The target was a TetR family transcriptional regulator from Hungatella.

Target sequence: MPTERFNKLPEEKKKAIRDAAMEECIRVPFEKVSINKIIQNAGISRGSFYTYFEDKRDVVRYIFSDTADKLKDFWTTSVVSNGGDLWSASEELLDQAITFAQKGKTFQMLQSFVLYQDFDKLFSEVHGGNHMGEKKGNEILAALYEVTDRANFQKTDMKSFTLLVSMIMACVMESIGWYNRHMESEENIKKIFREKLEILQHGICKQ

Starting minibinder sequence: MNFFEVMFVLFSVLLVAGVAKDDPEAERMGDETFSLANEAAAAEGDEQERAMERAARSLSRFIRYVRELLERRARQ

Computed backbone of the complex, before any changes:
């Protein structure tokens, strides 16, 4: 977890630190990640680094948390902009997700981290009481629930909504997988995604 | 209600599968893990915990396989 002192930094400074950390995590397996390389490239002192982060794993937790916050902000803003229409907002989310996969750096850093991390330890942090992960998930769901027009839904309880959101995200991730493996054109990926959303919509909405 | 855990597993599958394309066994393991994560999302009560454990084990095996695949490719 980054400190409050880190959270109060200007966005340009946060970005410099994030980018330096991402470049180092792409360069070498995580166990060989050098804090000295990160601070040198970010233009900060070693002392400042430890006022922001407990260790190098804490920097990666920040990158995951920042990515989750950006997902929440984009998706909820899209729902509001579309008058509460979750379906149109989710199509916009797919467009953004494809852009995220195209840019490479954050995506590559996360690939390297997941591939070379002790996965059992990492999953235990997520599953066995990782307050940040559970908190972030609940924040995303609560924000979407608040702004989504549910008037035409057959079921409006939070459990049903959570399952719906999970299914939409699974469709987004599957679509990105097809994109990255060049299994379909971008145009067809979006078309198939819309067809999947139509099936979900007919399943949750009043007939 | 394990929304974040399910998303973590699904996203991890996406990340790992992206580096192991053109390997049929990696595709099978990724698809299996993706399916187990979706089962965990739909599970309730005590079954939800067990379903997440199956998904996590499947992901761990998938990651290990892909690491070994990349190491073999790097030695060529």
């Amino acid at each position: 977890m980054p400190t409050e002192r880190f959270n109060k930094l200007p966005e340009e400074k946060k970005k410099a630190i994030r980018d330096a950390a991402m470049e180092e995590c792409i360069r070498v397996p995580f166990e060989k990640v050098s804090i000295n390389k990160i601070i040198q490239n970010a233009g900060i002192s070693r002392g400042s680094f430890y006022t922001y982060f407990e260790d190098k794993r804490d920097v990666v937790r920040y990158i995951f948390s920042d990515t989750a916050d950006k997902l929440k902000d984009f998706w909820t803003t899209s729902v509001v902009s579309n008058g509460g229409d979750l379906w149109s907002a989710s199509e916009e989310l797919l467009d953004q997700a494809i852009t995220f996969a195209q840019k490479g750096k954050t995506f590559q850093m996360l690939q390297s981290f997941v591939l070379y991390q002790d996965f059992d330890k990492l999953f235990s942090e997520v599953h066995g009481g990782n307050h940040m992960g559970e908190k972030k998930g609940n924040e995303i769901l609560a924000a979407l629930y608040e702004v989504t027009d549910r008037a035409n839904f057959q079921k409006t309880d939070m459990k049903s909504f959570t399952l719906l959101v999970s299914m939409i995200m699974a469709c987004v991730m599957e679509s990105i997988g097809w994109y990255n493996r060049h299994m379909e054109s971008e145009e067809n990926i979006k078309k198939i995604f819309r067809e999947k959303l139509e099936i979900l919509q007919h399943g949750i909405c009043k007939q | 209600m394990n929304f974040f855990e399910v998303m973590f597993v699904l996203f991890s599958v996406l990340l790992v599968a992206g580096v192991a394309k053109d390997d049929p066994e990696a595709e099978r393991m990724g698809d299996e893990t993706f399916s187990l994560a979706n089962e965990a999302a739909a599970a309730e009560g005590d079954e939800q915990e067990r379903a997440m454990e199956r998904a996590a084990r499947s992901l761990s095996r998938f990651i290990r396989y892909v690491r070994e695949l990349l190491e073999r490719r790097a030695r060529q």

All structures were computer models, and every effect on binding was predicted from them, not measured.

Against the starting design, which served as the initial baseline, V9E/E49D likely lost on binding by a wide margin. Binder V9, in helix 1, had grazed target F123, and binder E49, in helix 3, had formed a hydrogen bond with target H127. The candidate could not be placed reliably on the target, so its contacts were unknown. A charge beside an aromatic ring may have been costly, or the shorter aspartate may have fallen short of the histidine. Neither replacement was kept.

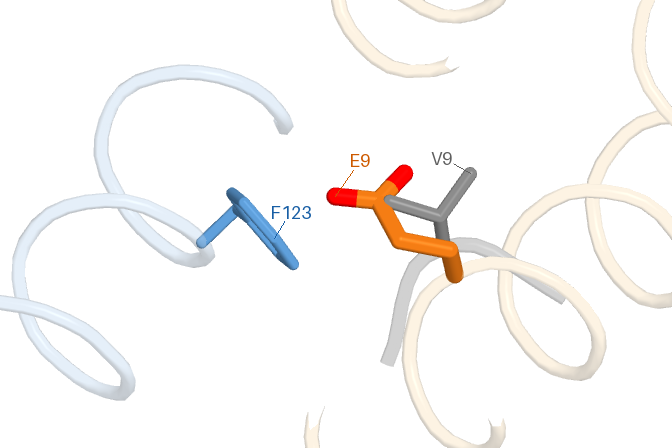
Binder V9E is shown near target F123, with the old side chain in gray, the new one in orange and the target in blue. These views use one predicted model apiece and draw its polar contacts as dashes; a bond that most other predictions lack is treated as absent in the text.

The L10Q variant was expected to show far stronger binding than the baseline. In binder helix 1, glutamine lay against target A170 and M173, just as leucine had. Nearby, binder M7 gained target L71 and binder F11 gained target F107, while binder F3 and E5 lost target G137 and V126, respectively. The unchanged partners at position 10 did not explain so large a gain, although the unbranched, polar side chain may have let the helix settle differently. L10Q entered the baseline.

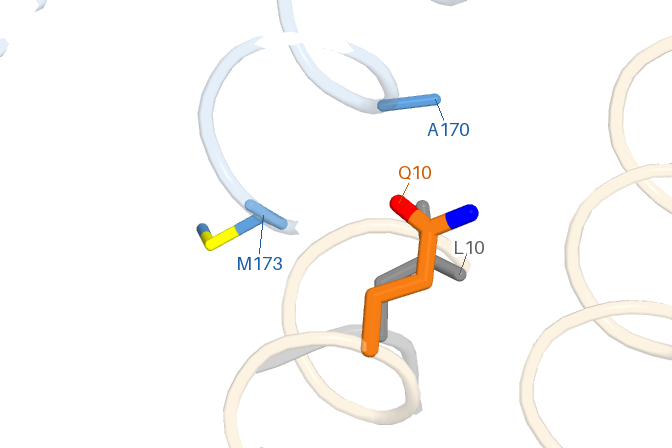
Binder L10Q is shown with target A170 and M173.

What F4L/E27F did to predicted binding, relative to the baseline, was reduce it sharply. The ring of binder F4, in helix 1, had touched target A68, V126, G133 and K136, whereas leucine met K136, G137 and I140. In helix 2, binder E27 gave up a salt bridge with target R181 for simple packing against it. Binder Q10 and F34 also lost target A170, and binder F11 lost target L110. Either replacement could have caused the decline, and both were discarded.

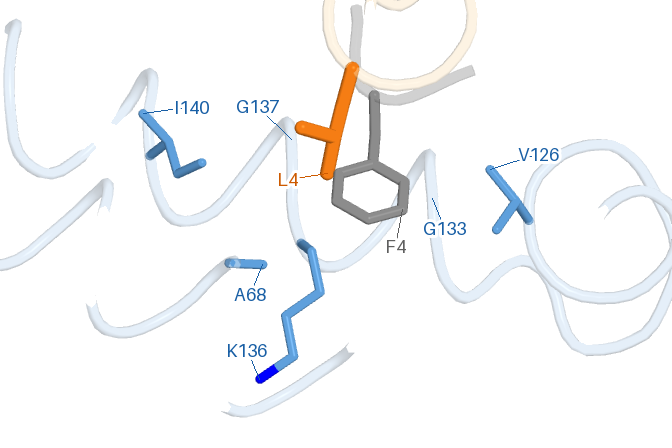
Binder F4L is shown among target A68, V126, G133, K136, G137 and I140.

With E27D in the binder, the complex was predicted to form about as readily as the baseline complex. Aspartate is a methylene group shorter than glutamate, but it retained the negative charge and the salt bridge to target R181, which probably accounted for the tie. The baseline kept E27.

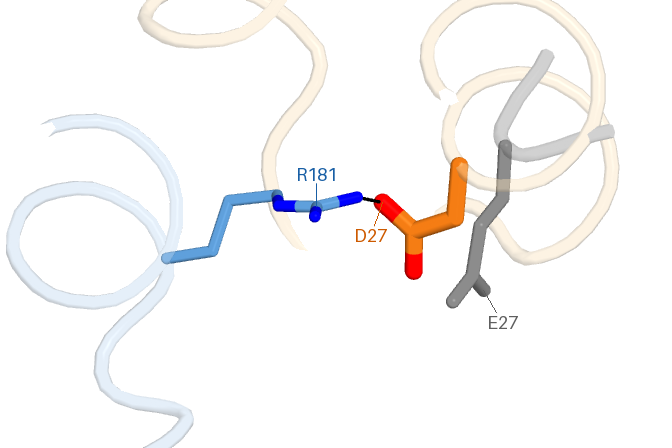
Binder E27D is shown beside target R181.

In the models, the L14V variant looked like a better binder than the baseline. Leucine at this helix 1 position had contacted target F107 and I176; valine held both and added M173 and G177. Because glycine has no side chain, a neighboring helix can approach it closely, and the compact valine may have fitted the surface at target G177 better than the longer leucine. L14V was carried forward with L10Q.

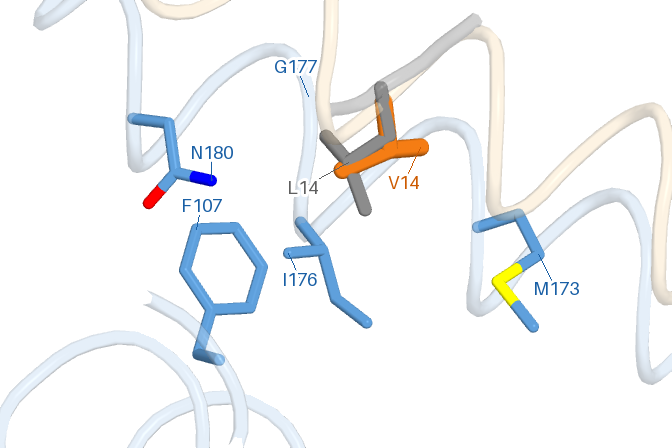
Binder L14V is shown with target F107, M173, I176, G177 and N180.

The takeaway for N2H/M52L was that predicted binding held steady. Binder N2, in the N-terminal loop, had lacked a consistent partner, while histidine reached target H127. In helix 3, binder L52 took over the contacts of methionine with target F123 and H127. The added contact brought no evident advantage, and the baseline stood.

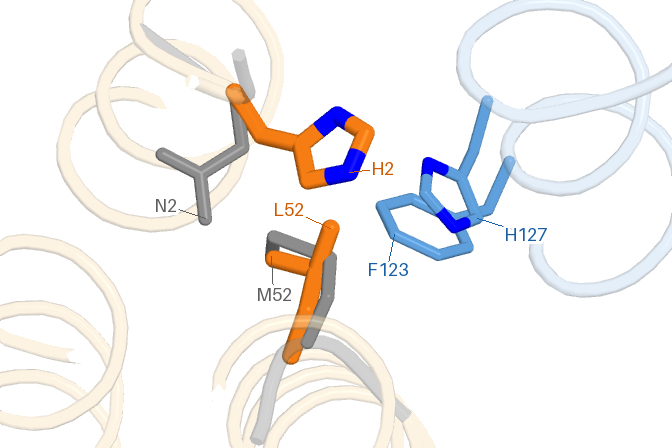
Binder M52L and N2H are shown with target F123 and H127.

Against the baseline, V9I likely tied on binding. The extra carbon turned a glancing contact between this helix 1 position and target F123 into a fuller one, and binder E5 also came to rest against that ring. Isoleucine preserved the nonpolar, beta-branched character of valine, which may explain why it was tolerated. It was not adopted.

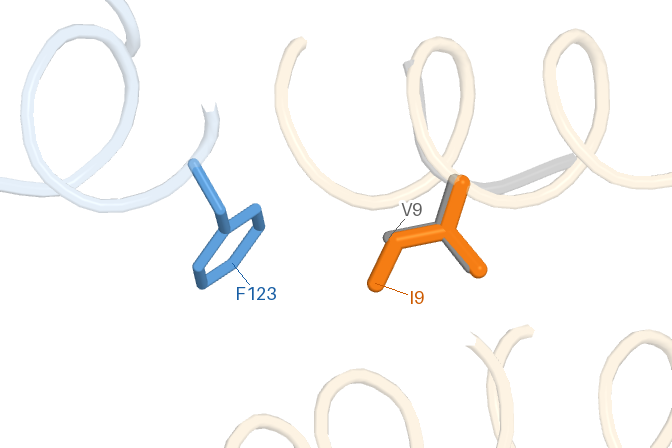
Binder V9I is shown next to target F123.

The N2H variant, taken alone, was expected to show binding on par with the baseline. Histidine in the binder's terminal loop again leaned on target H127, where asparagine had made no lasting contact. A contact from a potentially mobile chain end may have been worth little, and N2 remained.

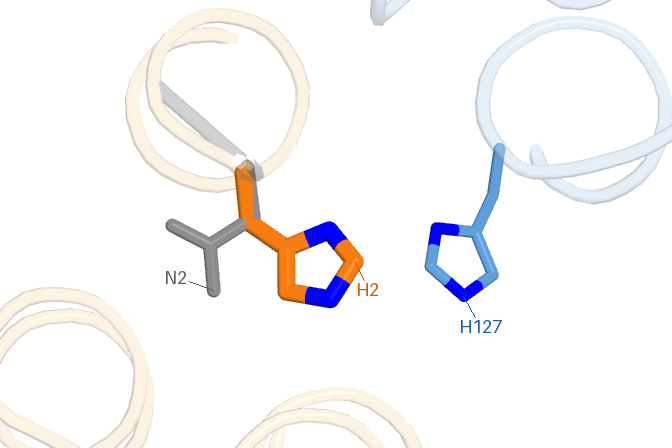
Binder N2H is shown beside target H127.

What M52L alone did to computed binding, relative to the baseline, was essentially nothing. Leucine and methionine are nonpolar and similar in size, and both reached from binder helix 3 to target F123 and H127. With N2H also neutral by itself, the earlier tie of the pair did not appear to conceal opposing effects. M52 stayed.

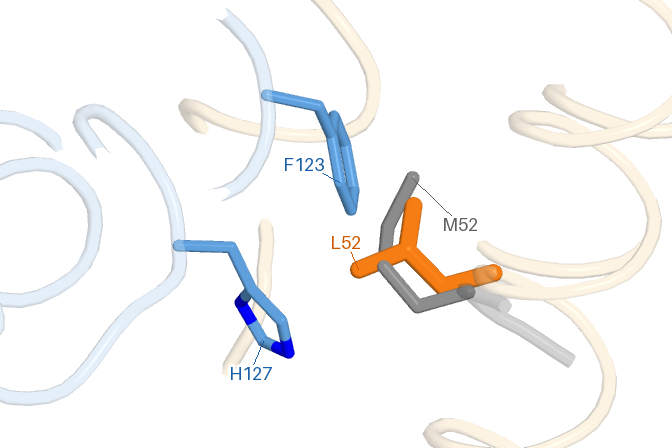
Binder M52L is shown with target F123 and H127.

When the binder carried M1S/E27Q, its complex was predicted to form more readily than that of the baseline. Binder M1 had rested on target L141 and T162, whereas the small, polar serine made hydrogen bonds to target N138, including through backbone. In helix 2, binder E27 had by this stage only brushed target R181 and M183, and glutamine likewise only brushed R181. Elsewhere, binder F4 gained target M132, and binder K21 gained target R181 and H182. The new hydrogen bonds offered a plausible explanation, but neither replacement was tested alone. Both joined the baseline.

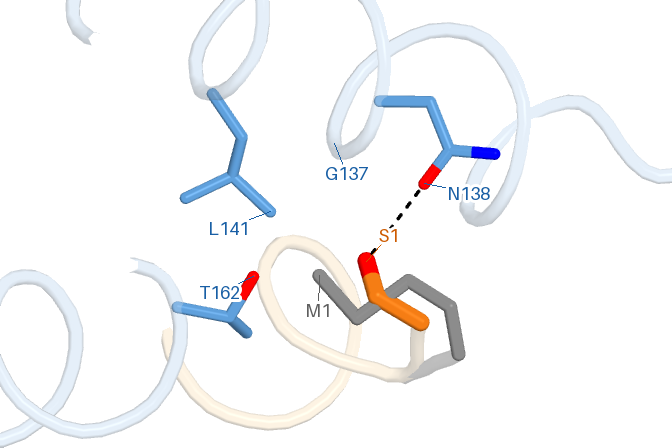
Binder M1S is shown with target G137, N138, L141 and T162.

The modelled S60E variant looked like neither a better nor a worse binder than the baseline. Binder S60, in helix 3, had touched target F119 and formed a hydrogen bond with target D120. Glutamate kept the former contact but put a negative charge near the aspartate in place of that bond. Binder E5 and A56 gained target V126 and F119, respectively, while binder F4 and F8 lost target M132 and F119. These shifts may have balanced out, or solvent may have screened the repulsion. S60 was retained.

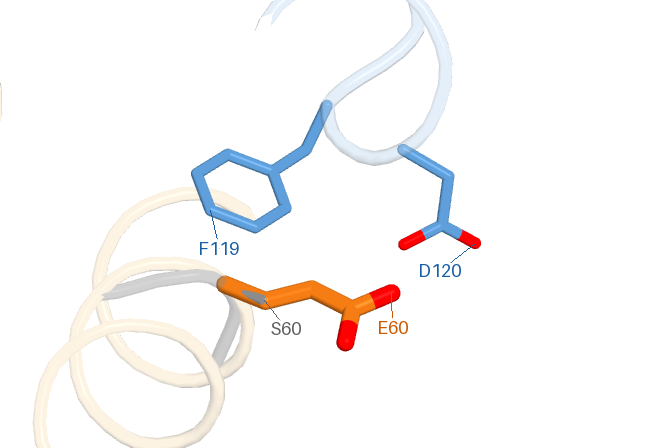
Binder S60E is shown with target F119 and D120.

For Q10W/F34R, the takeaway was that predicted binding deteriorated. Tryptophan at binder position 10 kept target A170 and M173 and extended to S166 and M169. In helix 2, however, binder F34 had covered target A170, M173 and E174, and arginine found no stable partner. Losing that aromatic cover may have outweighed the added contacts, or the bulky indole may itself have fitted poorly. The two effects could not be separated, and the candidate was set aside.

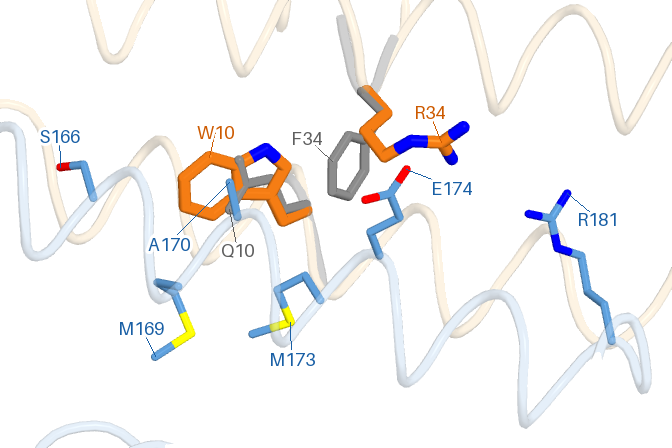
Binder Q10W and F34R are shown with target S166, M169, A170, M173, E174 and R181.

Compared with the baseline, A41S likely came out even on binding. Alanine and serine at this helix 2 position both only skimmed target L163 and S166, so the new hydroxyl seemed to have little to engage. Binder F4 lost target M132 without apparent cost. The baseline was unchanged.

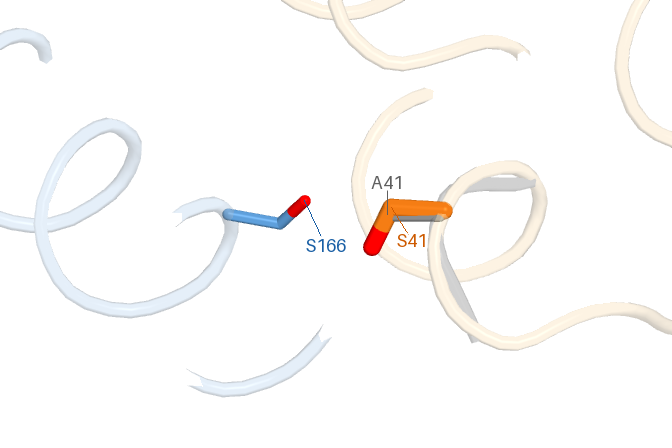
Binder A41S is shown near target S166.

The F3N/F4L variant was expected to show far weaker binding than the baseline. At the start of helix 1, binder F3 had nestled among target G137, I140, L141, V165, S166 and M169, but asparagine merely grazed L141, T162 and S166. Binder F4 had spanned target A68, V126, M132, G133 and K136, while leucine reached only G133 and G137. The hydrogen bond from binder S1 to target N138 also disappeared, and binder E5 and F8 lost target G133 and F64, respectively. The smaller side chains probably left a largely nonpolar surface underfilled, though the share of each was unknown. Both were rejected.

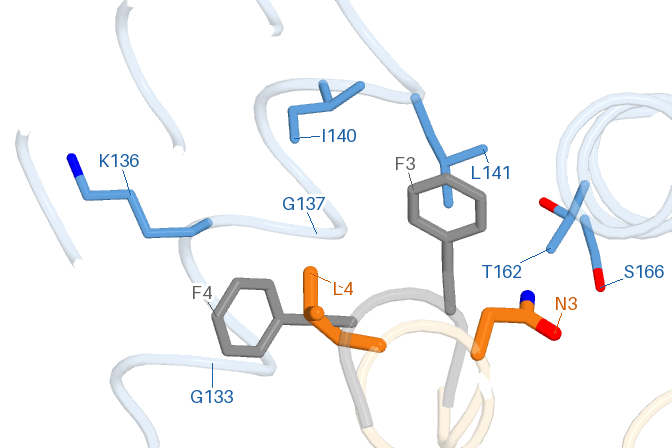
Binder F3N and F4L are shown with target G133, K136, G137, I140, L141, T162 and S166.

What F4Y/F11L did to predicted binding, relative to the baseline, amounted to almost nothing. Binder Y4 preserved the ring and its contacts with target A68, V126, G133 and K136, though not M132. Farther along helix 1, binder L11 kept target M173 but gave up F100, F107 and L110, and binder E5 lost its hydrogen bond to target H127. The contacts did not explain why these losses cost so little. Neither replacement was carried forward.

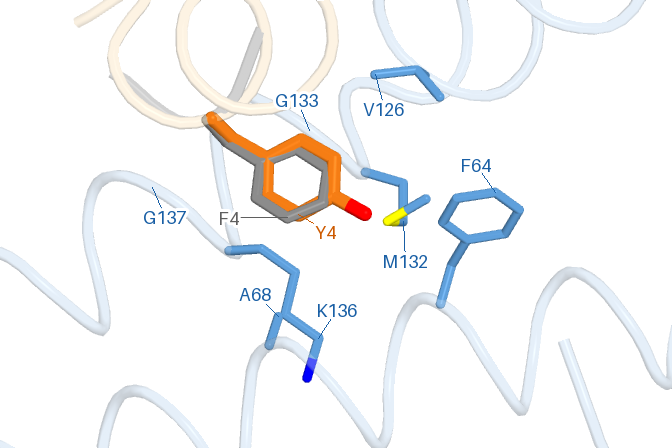
Binder F4Y is shown among target F64, A68, V126, M132, G133, K136 and G137.

With L15V, the binder was predicted to form its complex as readily as the baseline did. Binder L15, in helix 1, had contacted target F107, L110, Q111 and V114, with a backbone hydrogen bond to Q111. The shorter valine retained only the packing against F107 and Q111. Binder E5, V19 and K21 also lost target G133, Q111 and H182, respectively. The thinner interface gave no obvious reason for a tie, and L15 stayed.

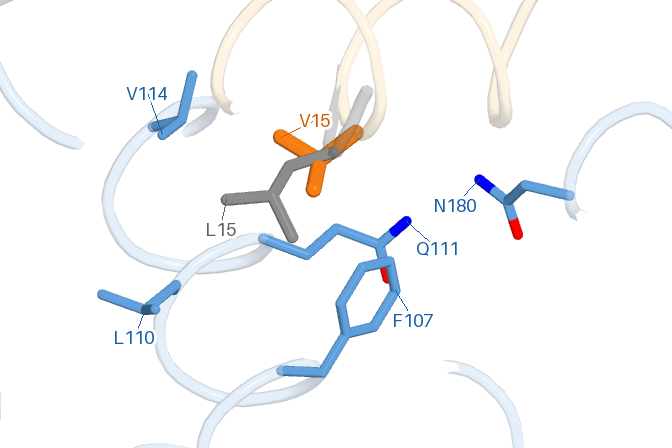
Binder L15V is shown with target F107, L110, Q111, V114 and N180.

By prediction, the F4Y/K21P variant looked no better and no worse a binder than the baseline. Binder Y4 lay against target F64, A68, V126 and G133 and formed a hydrogen bond to the backbone of F64, but lacked the contacts of phenylalanine with M132 and K136. In the loop after helix 1, binder P21 kept target R181 and lost H182. Gains and losses may have offset each other, and the baseline was retained.

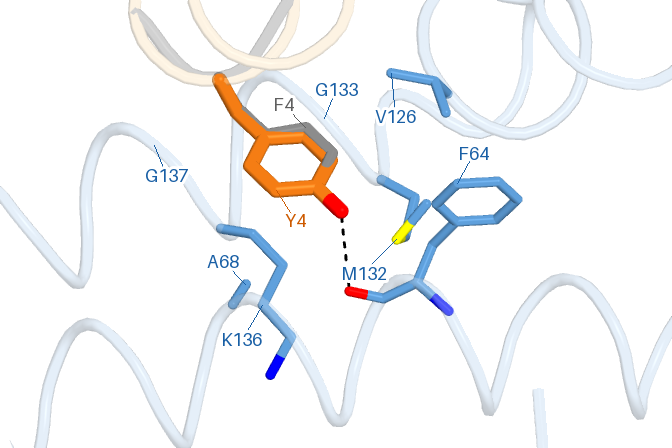
Binder F4Y is shown with target F64, A68, V126, M132, G133 and K136.

The best design overall carried M1S/L10Q/L14V/E27Q and was predicted to bind far better than the starting design.

Final sequence: SNFFEVMFVQFSVVLVAGVAKDDPEAQRMGDETFSLANEAAAAEGDEQERAMERAARSLSRFIRYVRELLERRARQ

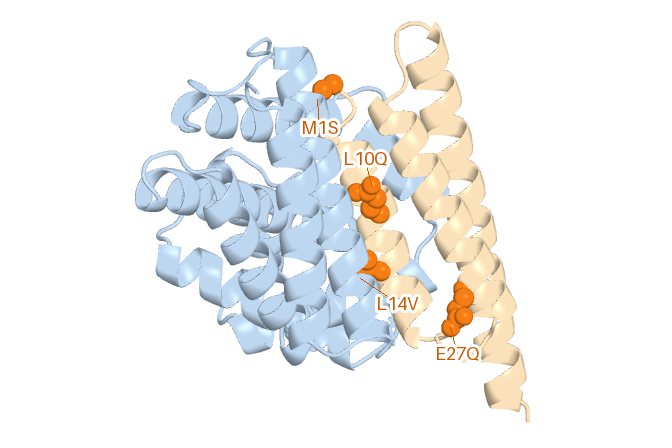
The whole final complex is shown with the target in pale blue, the binder in pale orange and the side chains that differ from the start as orange spheres.

Taken together, the predictions favored a binder that laid a mostly nonpolar helix 1 against the target's helices, using F3, F4, M7, F8, F11, V14 and L15. Binder F34 added cover from helix 2, while M52, A56, L59 and I63 in helix 3 lined target F119 and F123. Hydrogen bonds linked binder E5 and E49 to target H127, and binder R67 to the backbone of target L115 and Q117.

The clearest preferences, each isolated by a single replacement, were for glutamine over leucine at binder position 10 and valine over leucine at position 14, both beside target M173. Serine at position 1, within reach of target N138, and glutamine at position 27 were favored as a pair. Aromatic side chains appeared worth keeping at binder positions 3, 4 and 34, with tyrosine tolerated at 4, although that evidence came only from paired replacements. Exchanges among similar nonpolar residues at positions 9, 15 and 52 made little predicted difference.

The combinations to avoid were those that shrank the ring at binder position 4 along with F3N or E27F, joined a charge at position 9 to a shorter acid at 49, or joined a bulky residue at 10 to arginine at 34. Extra contacts alone did not reliably improve predicted binding.